# Side-chain preferences of a minibinder against a Symbiobacterium HNH protein

An arginine projects from a helix of the target, an HNH nuclease domain-containing protein from Symbiobacterium, offering both a charged tip and a long stem to pack against. Around it lies a mostly helical site that mixes polar and hydrophobic side chains. Nothing here has been assayed: the structures and all effects on binding are a model's predictions.

Target sequence, possibly a single domain: MARVGRRGKRLRSADRRQERATHQLPCVCGCNAGPGEISRAHIIGRAYESVRNEDWNNLPACWWLHRWLDSEPEGIRCKRSLHALAVGLGRRLEAGDVQPLLRECGYYDWRRRAGGGGP

Starting 75-residue minibinder: ESEEEHHRRVLRQALAAVEAAIANGGDLDKGFADLLATAGEKDRADVETHAKHIKVLSKKYSPEELKEALERVLQ

Folding the sequences together gives this model.
């Protein structure tokens, strides 16, 4: 009885904790998105429960960055390099860790073309 | 070869290039140039991508830090 519910309860608790922590941070791309506009962009997809809530696996991302990382070929390639960096550092990536790669991979140009504006 | 196995294999090549750079005074450009000179055709595009990304990261992280990161992700 308790075993069936406890695994799910611990995962939901960890999800809420990471959600709260991530939403308090600015988007790593440097835009002006407010806390209500920040989501958890997973480097390794959220279906992989063992790493779902690790700080290194959760990027604070506005809608544009989150979409680009998950959907665009250049974003997917960028995310592979971010994976190596994040695991190596063992911590949540910050704007200074991420922005040089976003720039190299064309995120800011893509965002402007897609209608997302600056940063 | 699965996508994950391919990704890890290319990461091992990137690690080898960074190790060669450390042995050669931290010269990442030479390390990746040597790797590209011997890379198989099917790996060349991915190796070029990693070379560009690691060069960008080297502005903030030393070759030794980059080596450690690659080692950890390959564990």
């Amino acid at each position: 009885m308790a075993r069936v519910g406890r695994r799910g309860k611990r995962l939901r608790s960890a999800d809420r904790r990471q959600e709260r922590a991530t939403h308090q941070l600015p988007c790593v791309c440097g835009c002006n998105a407010g806390p209500g506009e920040i989501s958890r962009a997973h480097i390794i997809g959220r279906a992989y429960e063992s790493v779902r809530n690790e700080d290194w696996n959760n990027l604070p991302a506005c809608w544009w960055l989150h979409r680009w990382l998950d959907s665009e070929p250049e974003g997917i390639r960028c995310k592979r390099s971010l994976h190596a960096l994040a695991v190596g550092l063992g911590r949540r990536l910050e704007a200074g860790d991420v922005q040089p790669l976003l720039r190299e991979c064309g995120y800011y140009d893509w965002r402007r073309r897609a209608g997302g504006g600056g940063p | 070869e699965s996508e994950e196995e391919h990704h890890r294999r290319v990461l091992r090549q990137a690690l080898a290039a960074v190790e060669a750079a450390i042995a050669n005074g931290g010269d990442l450009d030479k390390g990746f140039a040597d790797l590209l000179a011997t890379a198989g055709e099917k790996d060349r595009a991915d190796v070029e991508t990693h070379a560009k990304h690691i060069k960008v990261l080297s502005k903030k992280y030393s070759p030794e830090e980059l080596k450690e990161a690659l080692e950890r992700v390959l564990q």

In the starting complex, binder E3 and H7, on helix 1, meet that arginine, target R80. Binder helix 3 runs from target R77 past S81 to L101 and D97, while helix 4 covers target H83, A84, V87 and G88. Each variant is built on and compared with the template, meaning the best design so far.

## Variant 1

H53→Y/L57→F/Y61→W/A69→V is predicted to be severely damaging. In the template, binder H53 hydrogen-bonds to target S81, L57 rests on target L101, and loop residue Y61 hydrogen-bonds to target D97. Every swap adds bulk, so crowding is plausible, but the model finds no reliable arrangement to inspect.

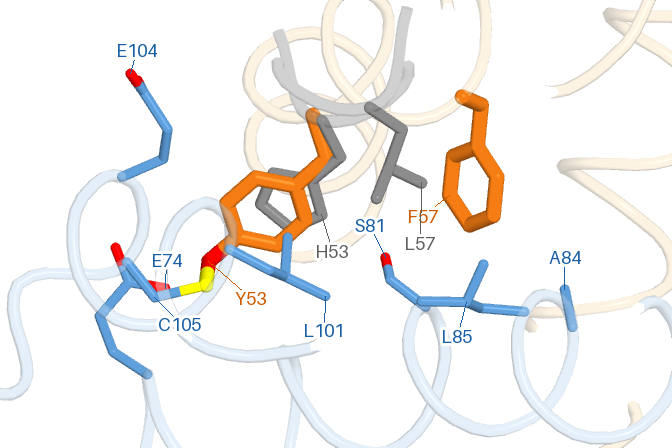
H53→Y and L57→F near target S81, L85 and L101, with old side chains gray, new ones orange and target residues blue. Dashes in these pictures mark polar contacts in a single prediction; some don't hold up in repeat predictions, and the text doesn't count them.

## Variant 2

H7→R/L57→H/K60→Y/Y61→F ranks far lower. Its placement is uncertain, but the swaps remove both groups that engage target D97: the charge of binder K60 and the hydroxyl of Y61. An arginine at binder position 7 might also repel target R80.

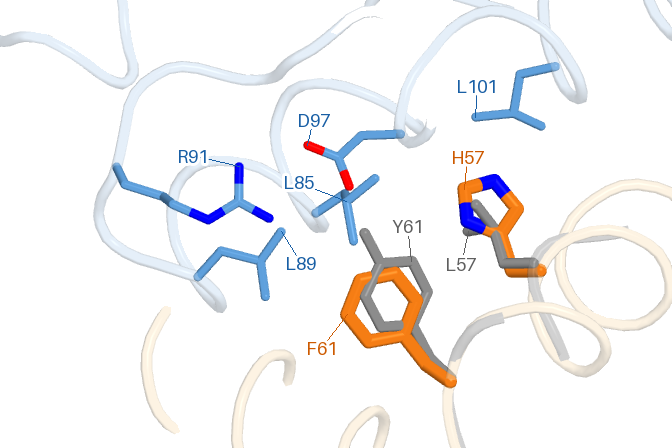
Y61→F and L57→H, overlaid on the template's pose, near target L85, L89, D97 and L101.

## Variant 3

H53→Y/K60→F/A69→L is much less likely to bind, by the model. No dependable complex emerges. Phenylalanine cannot replace the lysine's salt bridge to target D97, and tyrosine may fit poorly where the smaller histidine sits among target S81, L101 and C105.

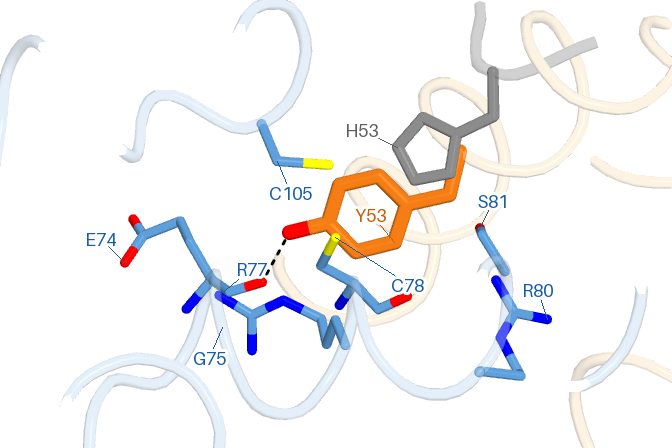
H53→Y near target R77, C78, S81 and C105.

## Variant 4

H7→Q/D46→E/H50→Y is predicted to be advantageous and becomes the template. On binder helix 3, D46 has no steady partner, whereas the longer E46 reaches target R77 and forms a salt bridge with R80. Binder Y50 lies against target S81, which the histidine only grazes, while Q7 loosens the contact with target R80.

The binder also shifts, gaining contacts with target A84, R77 and C78 but losing others, including the hydrogen bond from its Y61 to target D97. No single swap can be credited.

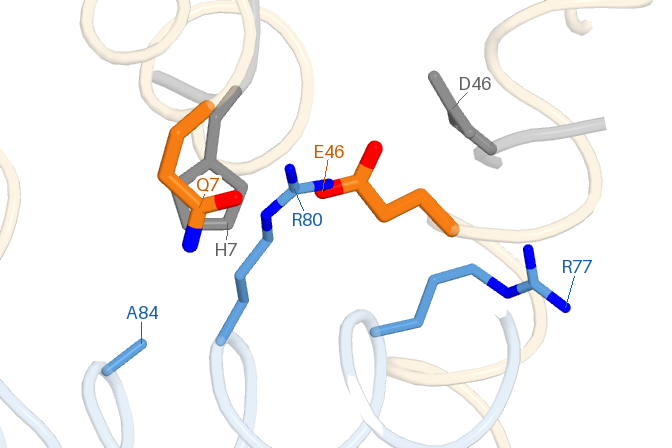
H7→Q and D46→E near target R77, R80 and A84.

## Variant 5

E46→D/V56→L is a much poorer predicted binder. The shortened binder D46 loses target R77 and the salt bridge to R80. Further along helix 3, L56 keeps target L101 and E104 and adds P100, so touching more residues need not help. This comparison cannot divide the penalty between the swaps.

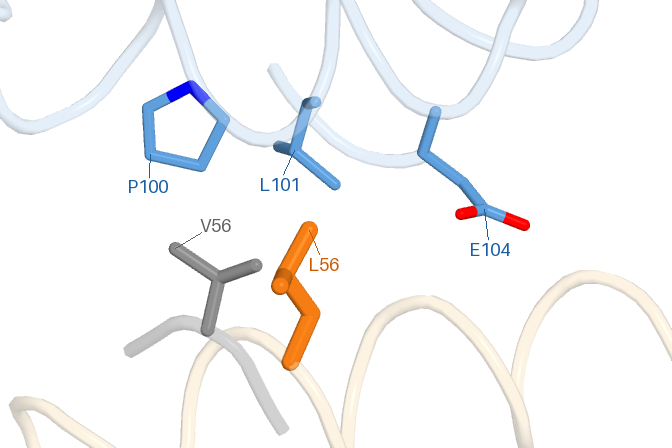
V56→L beside target P100, L101 and E104.

## Variant 6

E4→Q/A39→V/E46→D/L66→F ranks higher, and all four swaps are carried forward. Binder positions 4, 39 and 66 have no steady target contact before or after, and D46 again gives up the salt bridge. The binder shifts so that its Y61 regains target L85 and D97, and its R72 hydrogen-bonds to the backbone of target V87.

The bridge from position 46 is thus dispensable in this setting. That casts suspicion on V56→L in variant 5, although the other swaps here might be compensating through the binder's fold.

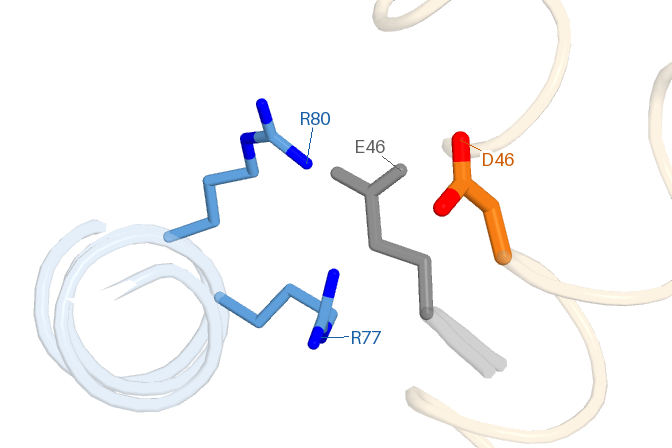
E46→D beside target R77 and R80.

## Variant 7

Q4→E/Q7→H/Y50→H, which restores three starting residues, is predicted to be very harmful. Binder position 7 leaves target R80 for target I44 and H83, and E4 picks up target Y48. Binder H50 and D46 now engage R80, but E3 loses its salt bridge to it. Helix 1 may be drawn toward less favorable partners.

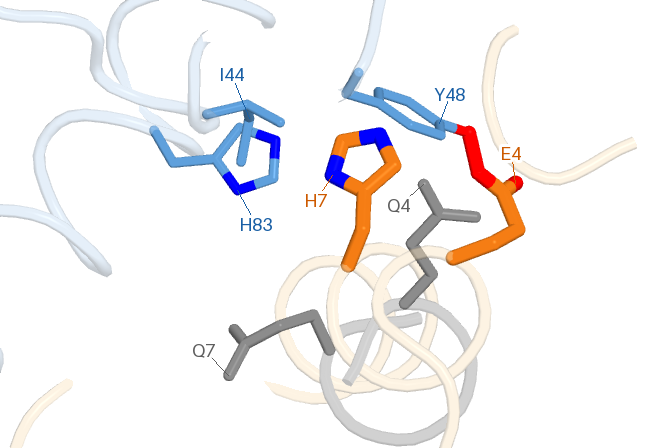
Q7→H and Q4→E near target I44, Y48 and H83, with the old binder overlaid on the new pose.

## Variant 8

G31→A/R72→L is predicted to be helpful and gives the next template. On binder helix 4, L72 forgoes the backbone hydrogen bond but stays against target V87, a hydrophobic partner suited to leucine. Position 31 has no steady target contact either way, though alanine may stabilize helix 2 better than glycine. Either swap could account for the gain.

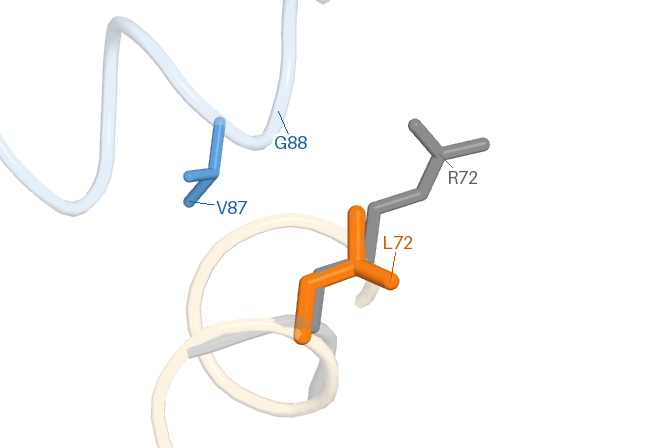
R72→L beside target V87 and G88.

## Variant 9

By the model, V56→Y/K60→L/Y61→M/L72→Y is far less likely to bind. It cannot be placed with confidence. As in variant 2, both polar partners of target D97 disappear, and the tyrosines may be too large for spots beside target P100 and V87.

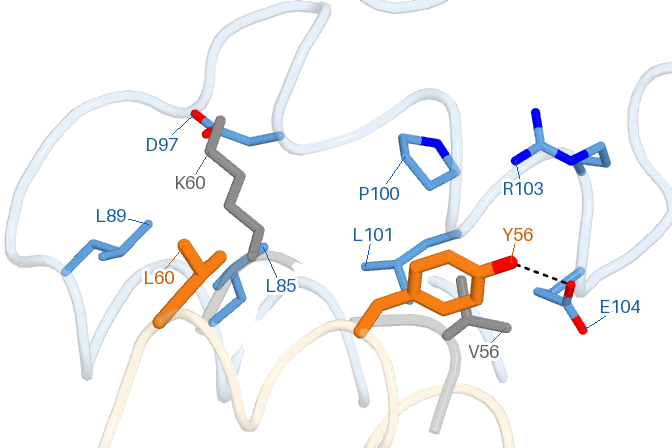
V56→Y and K60→L near target D97, P100 and E104.

## Variant 10

Q7→H/T49→G/H53→R ranks far below the template. The binder docks differently: its G49 loses target R77, H7 moves to target L89, and R53 trades the S81 site for target W56, V87 and G90. The relocation suggests that the replaced side chains help set the binder's orientation.

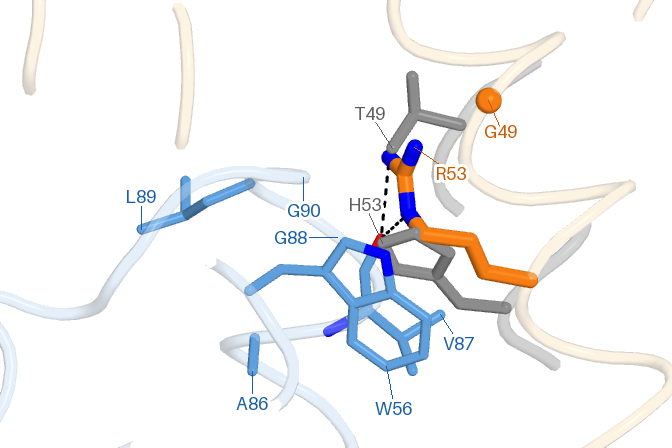
H53→R and T49→G with target W56, V87 and G90, the old binder overlaid on the new pose.

## Variant 11

Q7→H/H53→R/V56→S/L72→R is predicted to be strongly damaging. Without a trustworthy complex, the reasons are conjectural. Arginine may not fit the histidine's place at target S81, and serine offers target P100 less hydrophobic surface than valine does.

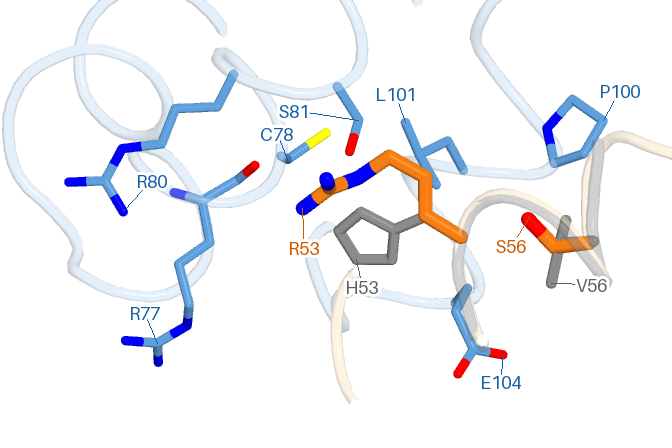
H53→R and V56→S, overlaid on the template's pose, near target S81, P100 and E104.

## Variant 12

H53→N/V56→I is a far poorer predicted binder. Helix 3 relocates, with binder N53 on target W56 and V87, and binder I56 on target I44, Y48 and V51. Asparagine can still hydrogen-bond and isoleucine is still branched and hydrophobic, which suggests that exact shape matters at one or both positions.

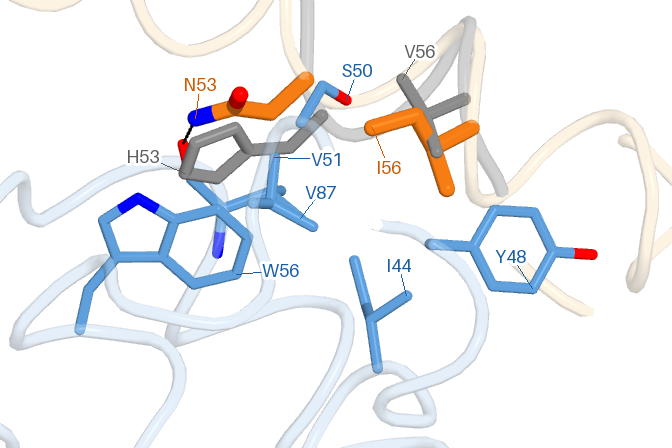
H53→N and V56→I near target I44, Y48, W56 and V87, with the old binder overlaid on the new pose.

## Variant 13

Q7→D/L57→I/L72→I ranks much lower. The template's Q7 lies on target R80 and its L72 on target V87, while L57 only brushes the target. Aspartate and isoleucine favor helices less than the residues they replace, which may matter, but the docking is too uncertain for contacts to explain the result.

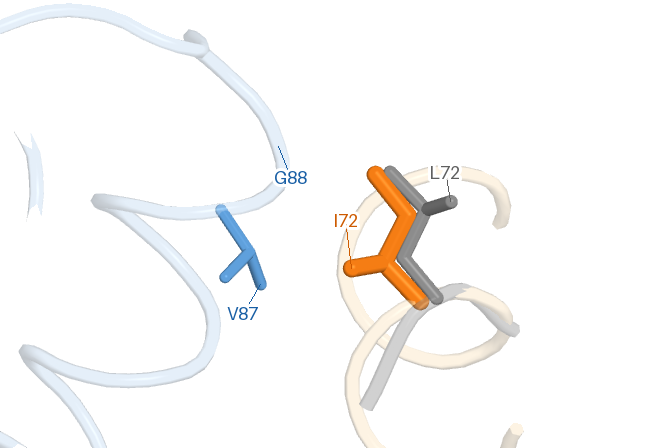
L72→I, overlaid on the template's pose, beside target V87 and G88.

## Variant 14

E3→D/K52→F/V73→F is predicted to be highly harmful. No clear binding mode is found. The shorter binder D3 may fail to reach target R80, and F73 may overfill the valine's place against target H83 and A84. Binder K52 has only a glancing contact with target E104 to lose.

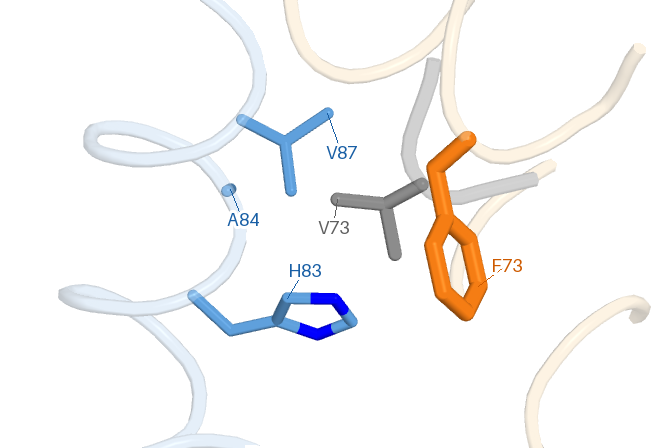
V73→F near target H83, A84 and V87.

## Variant 15

Q7→L/V56→Y/Y61→M is much less likely to bind, by the model. Like variant 9, which shares the last two swaps, it has no reliable placement. Binder K60 is retained here, so the lysine alone appears insufficient to hold the region around target D97.

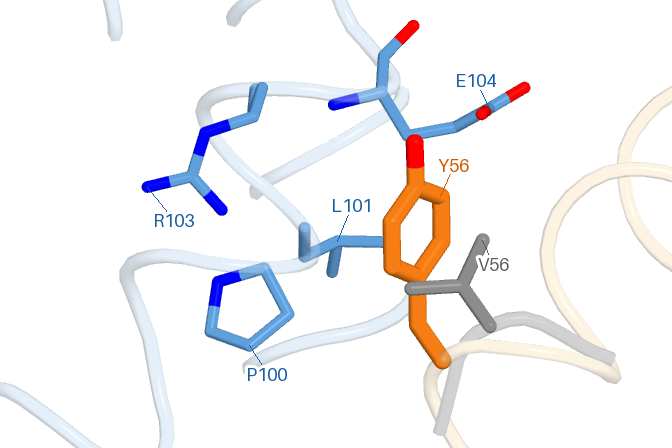
V56→Y, overlaid on the template's pose, near target P100, L101 and E104.

## Variant 16

Y50→H/V73→A ranks far lower. The complex is again uncertain. Alanine may leave a gap against target H83 and A84. Binder Y50 only skims target R80 and S81, yet its reversal also accompanies the decline in variant 7, so it may contribute.

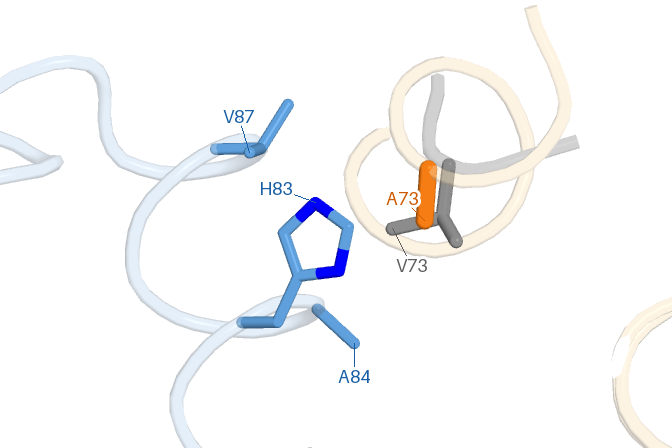
V73→A near target H83, A84 and V87.

## The final design

Variant 8 is the best overall and a far better predicted binder than the start. It carries E4→Q/H7→Q/G31→A/A39→V/H50→Y/L66→F/R72→L, and its interface is modelled with confidence.

Final sequence: ESEQEHQRRVLRQALAAVEAAIANGGDLDKAFADLLATVGEKDRADVETYAKHIKVLSKKYSPEEFKEALELVLQ

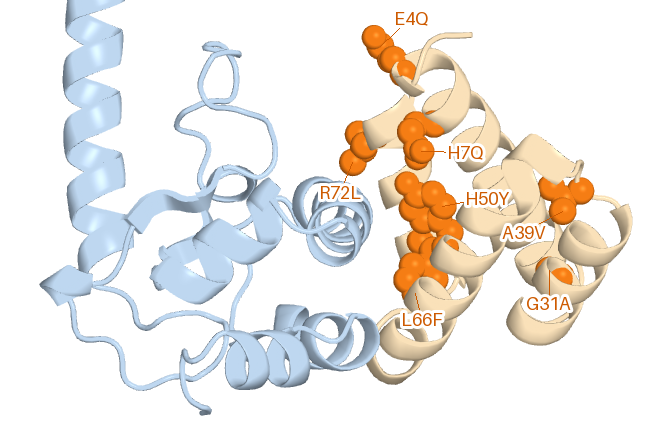
The final complex, with the target pale blue, the binder pale orange and side chains that differ from the start as orange spheres.

## What the predictions favor

Because swaps always come in groups, preferences at single positions are inferences. On binder helix 1, the predictions favor glutamate at 3 to pair with target R80, and neutral glutamine at 7 to lie against it. Along helix 3, they favor T49 against target R77, tyrosine at 50, a hydrogen-bonding histidine at 53 for target S81, and compact valine at 56 against target P100 and E104. Target D97 is best served by the charge of binder K60 and the hydroxyl of Y61, which also covers target L85 and L89. On helix 4, aliphatic A69, L72 and V73 suit the patch formed by target H83, A84 and V87.

The predicted gains come from changes at the rim of the interface or away from it. The changes to avoid are replacing binder H53, V56 or L57, removing the polar partners of target D97, and resizing binder A69 or V73, since every variant that includes any of these ranks far lower.